# Recognition of a ParB N-terminal domain by a nanobody

Target, a ParB N-terminal domain-containing protein from Rhodospirillales: MKTIDIAIEEIYVPVKSKKNADDARVEAAAEGYIETGKIIPVRVRHDGKRYVLVNGVNRLAALKALGEETITAFLVRAVQH

Starting nanobody: QVQLVESGGGLVQTGDSLRLSCAASGRTFSDYNMGWFRQAPGKERELVAAITSSGGITYYADFAKGRFTISRDNAKNMLYLRMSSLKPEDTAVYYCAAWDRGRFRLGPENFDYWGQGTQVTVSS

Predicted structure:
């Protein structure tokens, strides 16, 4: 599956996803990234205006807290609409 | 530019706890990522722990996990290292270090400002 690099500021995080954020998981994702330089790509969709986060709120929060400007993502498609 | 002054080092026994402090002066402390490094005689300087400018993310070297806690107080311009269950292997000069705001990076070459160091000696 191909990945793309997206500016973190271009990713909208839905309110429901923000409620699922967990500080301990954010810290763990950050530690893994610091040690390996790698992170499991988040999943985003594009709604015609912007990228919308589908999965990976803790990983996104980790990279943002670490001062990263971009994040690697899988672009998922809306096939049921 | 920022100036860093460490304190709290000393001679302690195996099993003791010790709290190191680092007072920062100069430019705004809250703009800097911070870390503690240590250097034993004949060895290279090694990271102990690091903390982001906001305090939101901490990182520990394997030998420090479970025994050491890094923290910061941005209102007081202070960085701390609480060390517990100290071992003779922890004997070293401990340095407070800072680098400009940006990507969180752990190599000593990324730290722009260093304190003079404080000696910690752990006897058997």

The site comprised two helical stretches of the target and an adjoining loop. The nanobody's Ile57, Tyr59, Phe104 and Leu106 covered a nonpolar patch formed by the target's Ala30, Ile34, Ala65 and Leu66. Around it, the binder's Thr58, Lys65 and Arg103 met the target's Glu27, Glu31 and Glu68, respectively.

All structures and binding effects described here were computed, not measured. Numbering runs sequentially along each chain rather than following an antibody scheme. Swaps were always in the binder, each mutant being built on the best design so far and compared with it.

## Around Ala65, Leu66 and Ile34

The bottom line on serine in place of Thr52 was poorer predicted binding. This CDR2 threonine had only grazed the target's Ala65 and Leu66, and the mutant could not be placed reliably. So faint a contact hardly explained the loss; threonine may have supported the loop's shape.

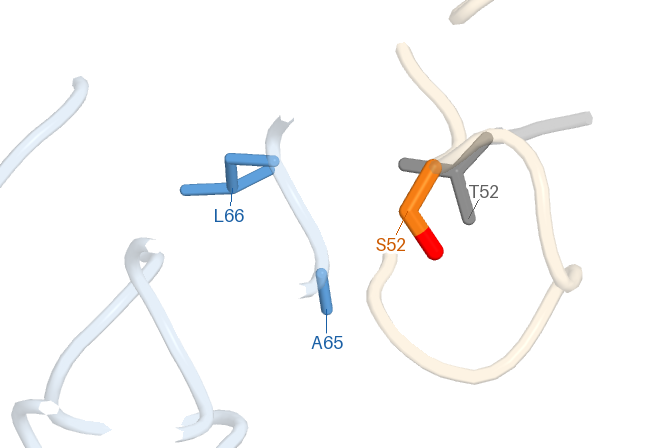
Serine in place of Thr52 near the target's Ala65 and Leu66, with the old side chain gray, the new one orange and target residues blue. Each close-up shows one of several predicted models, with close polar atoms joined by dashes; the text counts only contacts that most of the models share.

By the model's reckoning, phenylalanine in place of Leu106 made a weaker binder. Leucine in CDR3 had rested against the target's Ile34, whereas the mutant's position was uncertain. A broad, rigid ring may have fitted less well than an aliphatic chain.

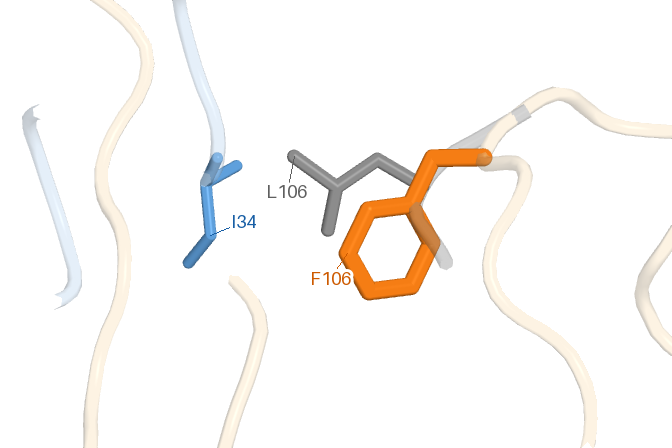
Phenylalanine in place of Leu106, laid onto the earlier pose beside the target's Ile34.

What glutamine in place of Thr52 did to predicted binding was weaken it. Again no dependable arrangement emerged near the target's Ala65 and Leu66. With both a smaller and a longer polar residue faring worse, threonine's compact, branched shape seemed to matter.

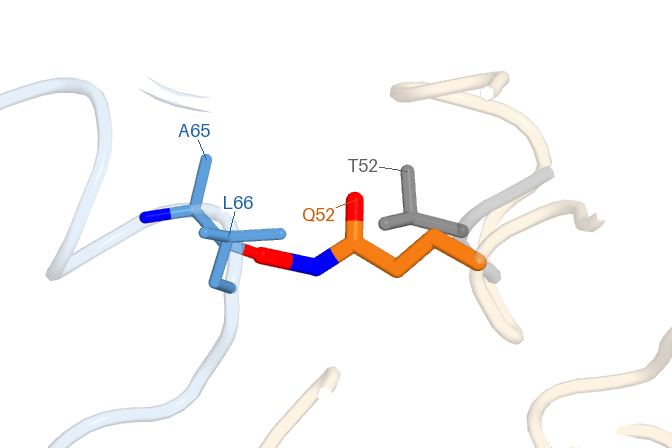
Glutamine in place of Thr52 near the target's Ala65 and Leu66.

For tyrosine in place of Gly56, the computed verdict was improved binding. Glycine in CDR2 had merely brushed the target's Glu27. Tyrosine lay against the target's Val26 and Ala65 and hydrogen-bonded to Asp23, its nonpolar ring and polar tip apparently suiting this mixed surface. The swap was kept.

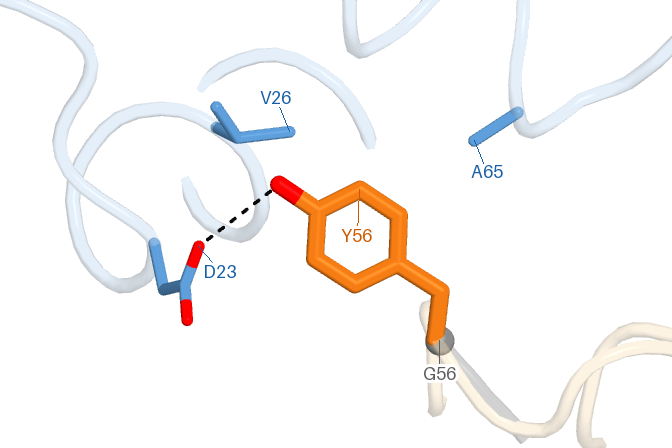
Tyrosine in place of Gly56 with the target's Asp23, Val26 and Ala65.

## The acidic rim and the neighbouring backbone

As modelled, lysine in place of Gly102 bound about as well as the best design so far. Both residues only skimmed the target's Leu66 and Gly67, and the added charge found no acidic partner. Glycine stayed.

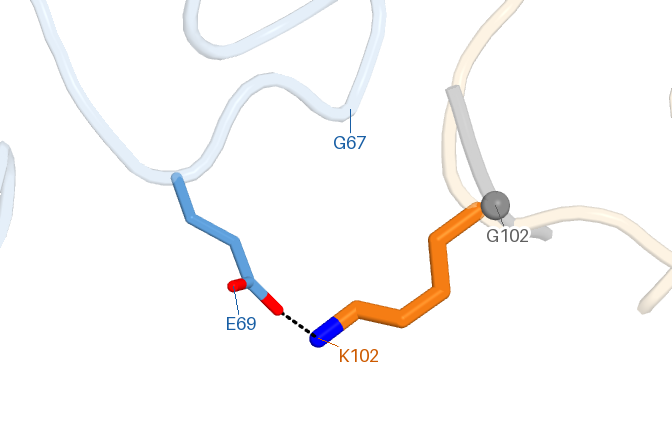
Lysine in place of Gly102 near the target's Gly67 and Glu69.

Alanine in place of Thr52, isoleucine in place of Tyr59, leucine in place of Gly102 and glutamate in place of Arg103 together weakened predicted binding severely. Tyr59 had lain across the target's Glu31, Ile34 and Glu35, hydrogen-bonding to the last, while Arg103 had formed a salt bridge with Glu68. The mutant had no trustworthy placement. Charge repulsion and the missing ring were plausible causes, but no single swap could be blamed.

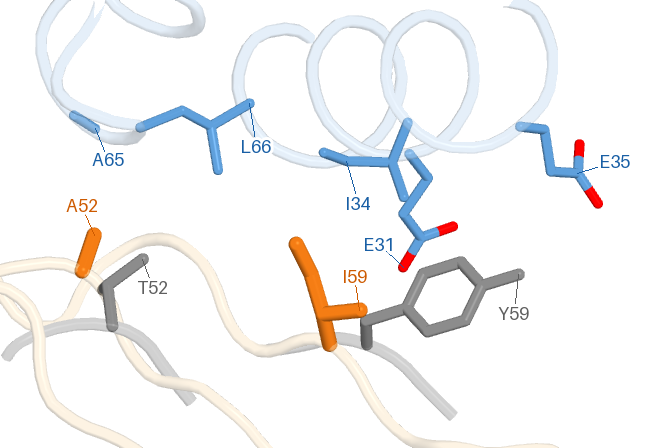
Isoleucine in place of Tyr59 and alanine in place of Thr52, with the target's Glu31, Ile34, Glu35, Ala65 and Leu66.

The upshot of lysine in place of Arg105 was far poorer predicted binding. This CDR3 arginine also formed a salt bridge with the target's Glu68, and the lysine mutant could not be positioned with confidence. Charge alone seemed insufficient: arginine reaches farther, and its flat guanidinium group can engage both oxygens of a carboxylate.

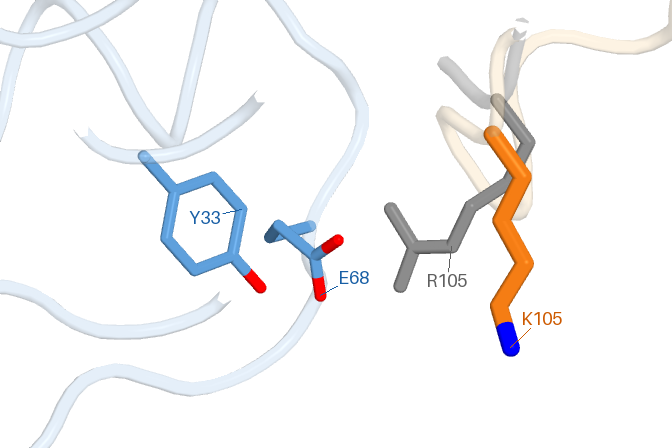
Lysine in place of Arg105 near the target's Tyr33 and Glu68.

The model rated threonine in place of Ser54, with alanine in place of Thr58, about equal to the best design so far. Position 54 made no lasting contact either way. Alanine gave up Thr58's hydrogen bond to the target's Glu27, which therefore appeared dispensable. Neither swap was adopted here.

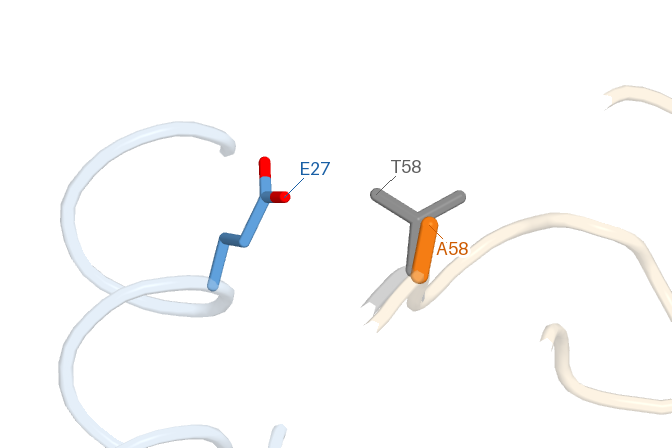
Alanine in place of Thr58 beside the target's Glu27.

What histidine in place of Phe104 did to computed binding was weaken it greatly. Phenylalanine had pressed against the target's Ile34 and Leu66, its backbone hydrogen-bonding to that of Leu66. The mutant's placement was unresolved. A smaller, more polar ring probably made a poor cover for these hydrocarbon side chains.

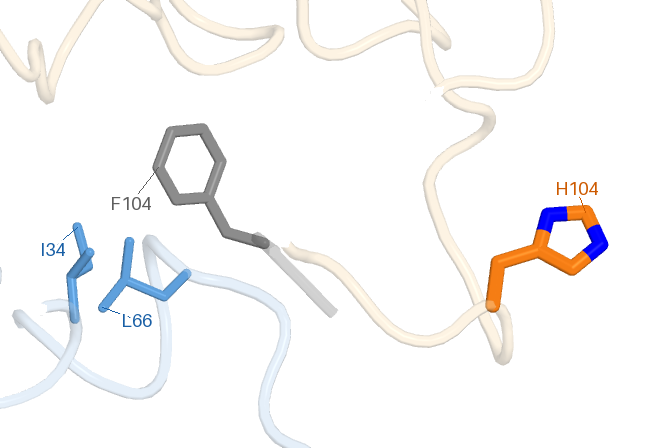
Histidine in place of Phe104, laid onto the earlier pose beside the target's Ile34 and Leu66.

The predicted result of tyrosine in place of Arg103 was poorer binding. Arginine had both leaned on the target's Glu68 and paired with its charge; the mutant yielded no reliable complex. Tyrosine offered bulk but no positive charge, suggesting that the salt bridge counted.

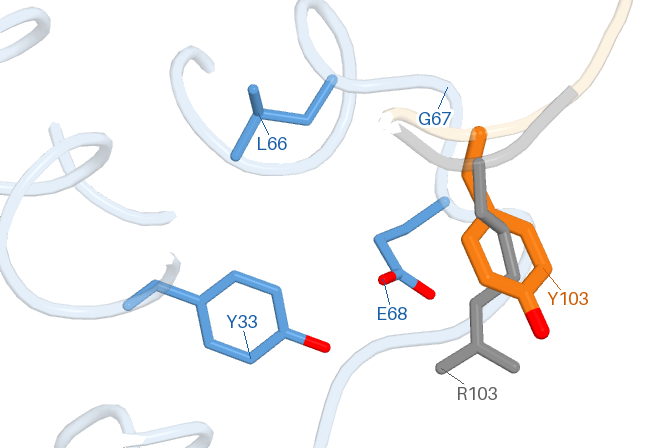
Tyrosine in place of Arg103 with the target's Tyr33, Leu66, Gly67 and Glu68.

By the model's account, leucine in place of Phe104 plus threonine in place of Arg105 made a much weaker binder, whose position was uncertain. The pair removed both the ring over the target's Ile34 and Leu66 and one arginine partner of Glu68. This mutant could not separate their contributions.

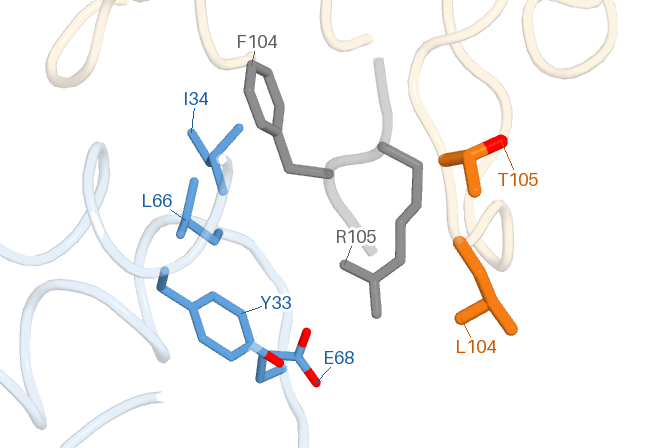
Leucine in place of Phe104 and threonine in place of Arg105, laid onto the earlier pose with the target's Tyr33, Ile34, Leu66 and Glu68.

## The loops at and behind the contact surface

Threonine in place of Ser54, threonine in place of Asp100, lysine in place of Gly102 and tyrosine in place of Asn110 jointly strengthened predicted binding. Lys102 now lay against the target's Gly67, although the binder's Arg103 lost its packing against Glu68. The other three positions had no persistent contact before or after. Since the lysine alone had changed little, these contacts did not account for the gain. All four swaps were carried forward.

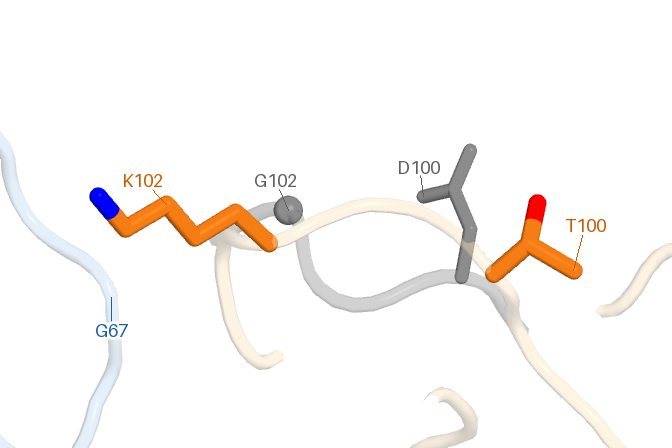
Lysine in place of Gly102 and threonine in place of Asp100, with the target's Gly67.

The bottom line on isoleucine in place of Leu106, with alanine in place of Pro108, was better predicted binding. Isoleucine met the target's Ile34 as leucine had, and position 108 stayed out of regular contact. A closer aliphatic fit or a less constrained loop might have helped, though neither was isolated. Both swaps were retained.

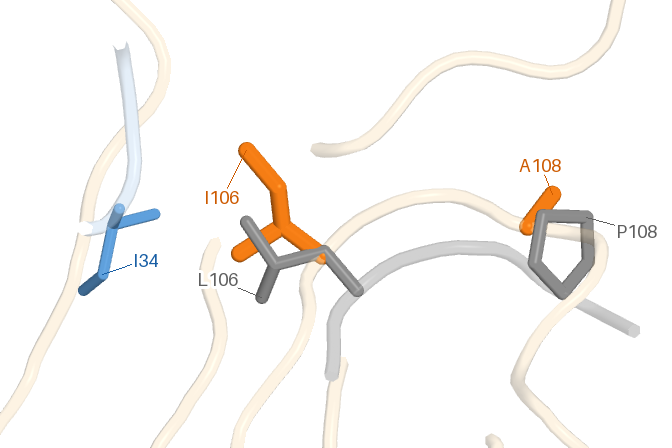
Isoleucine in place of Leu106 and alanine in place of Pro108, with the target's Ile34.

In the calculations, glutamine in place of Tyr56 with arginine in place of Lys102 roughly matched the best design so far. Glutamine still rested on the target's Ala65 but lost Val26 and the hydrogen bond to Asp23. Arginine settled against the target's Gly67, which lysine only skimmed in this design. Either the changes offset each other or reaching Ala65 supplied much of tyrosine's benefit. The pair was not kept.

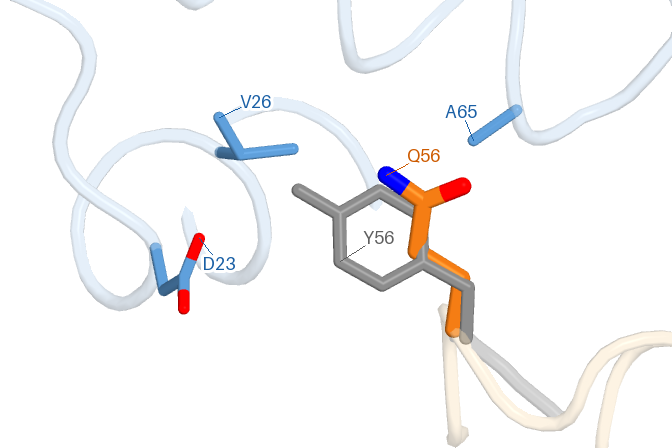
Glutamine in place of Tyr56 with the target's Asp23, Val26 and Ala65.

What serine in place of Trp99 did to modelled binding was strengthen it. Neither residue touched the target consistently, so contacts offered no explanation. Removing a bulky ring near the base of CDR3 may have let the loop settle differently. Serine was carried forward.

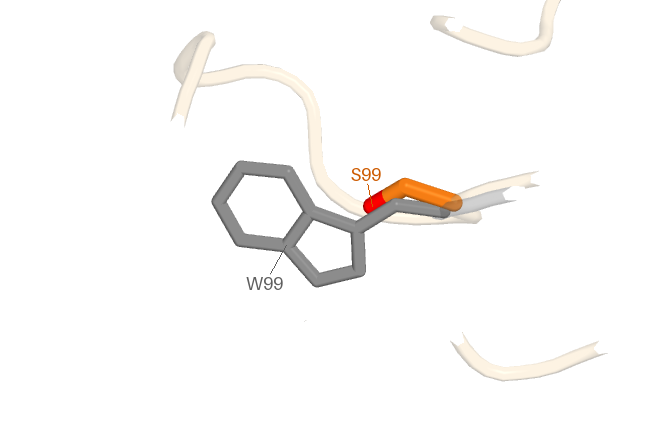
Serine in place of Trp99, with no target residue close enough to be drawn.

## The nonpolar patch and its borders

For leucine in place of Phe104, the prediction was far poorer binding. Leucine preserved both the packing and the backbone hydrogen bond with the target's Leu66, but no longer reached Ile34. Together with the histidine mutant, this suggested that the position needed a nonpolar side chain large enough to span both residues.

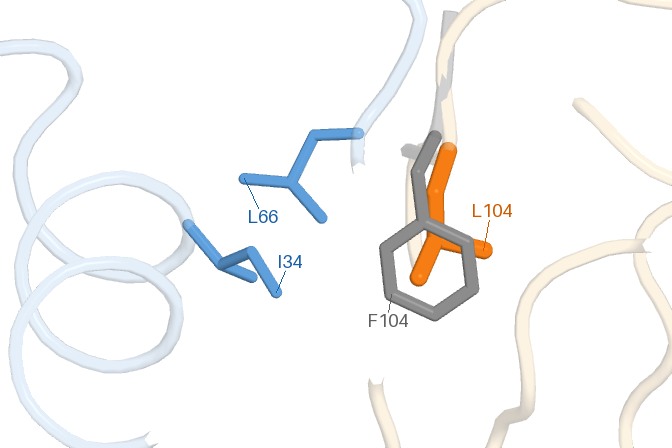
Leucine in place of Phe104 with the target's Ile34 and Leu66.

By the model's reckoning, phenylalanine in place of Tyr56, aspartate in place of Ile57, arginine in place of Tyr59 and glutamine in place of Arg103 made a far weaker binder. No credible arrangement emerged. The swaps removed the hydroxyl available to the target's Asp23, the ring over Ile34 and a charge facing Glu68. They also put a carboxylate where isoleucine had covered the target's Ala30, Ala65 and Leu66. Burying that charge would probably be costly, but individual effects remained unknown.

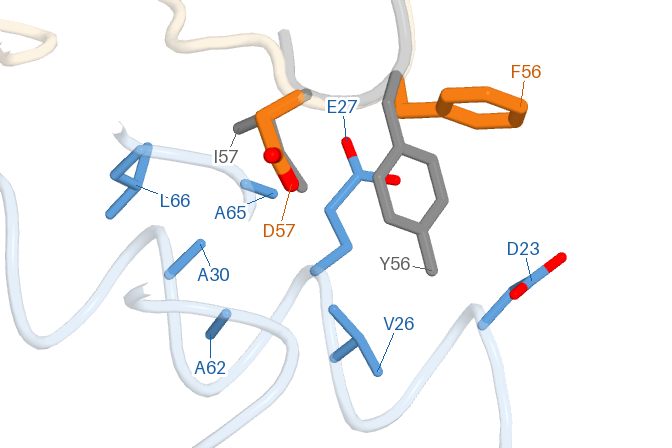
Phenylalanine in place of Tyr56 and aspartate in place of Ile57, laid onto the earlier pose with target residues including Asp23, Val26, Ala30, Ala65 and Leu66.

## The interface as a whole

The best design overall carried Thr54, Tyr56, Ser99, Thr100, Lys102, Ile106, Ala108 and Tyr110. It was predicted to bind far better than the starting nanobody, through a confidently modelled interface.

Its sequence: QVQLVESGGGLVQTGDSLRLSCAASGRTFSDYNMGWFRQAPGKERELVAAITSTGYITYYADFAKGRFTISRDNAKNMLYLRMSSLKPEDTAVYYCAASTRKRFRIGAEYFDYWGQGTQVTVSS

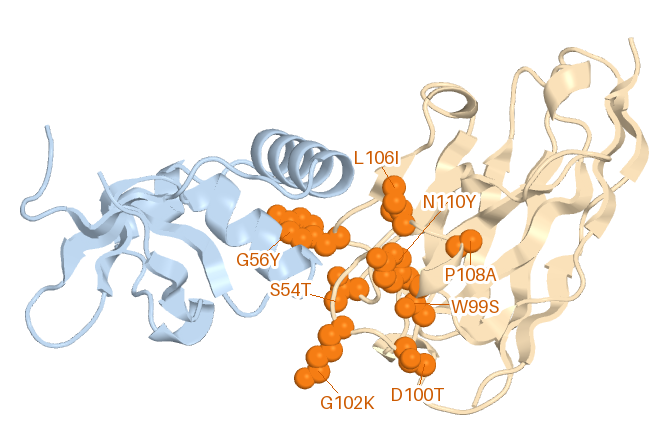
The final complex, with the target pale blue, the binder pale orange and side chains that differ from the start as orange spheres.

The predictions favored a nonpolar centre on the binder: Phe104 spanning the target's Ile34 and Leu66, aliphatic Ile106 against Ile34, and Ile57 over Ala30, Ala65 and Leu66. At the borders, the binder's Tyr56 and Tyr59 combined packing with hydrogen bonds to the target's Asp23 and Glu35, though glutamine at 56 was tolerated alongside Arg102. For the acidic rim, the predictions favored arginines at binder positions 103 and 105, both paired with the target's Glu68, while the binder's untested Lys65 paired with Glu31. Behind the contact surface, they favored threonine at 52 and serine over tryptophan at 99.

The changes to avoid, on the same computed evidence, were a smaller or more polar side chain at 104, phenylalanine at 106, serine or glutamine at 52, and loss of the arginine at 103 or 105, even to lysine at the latter.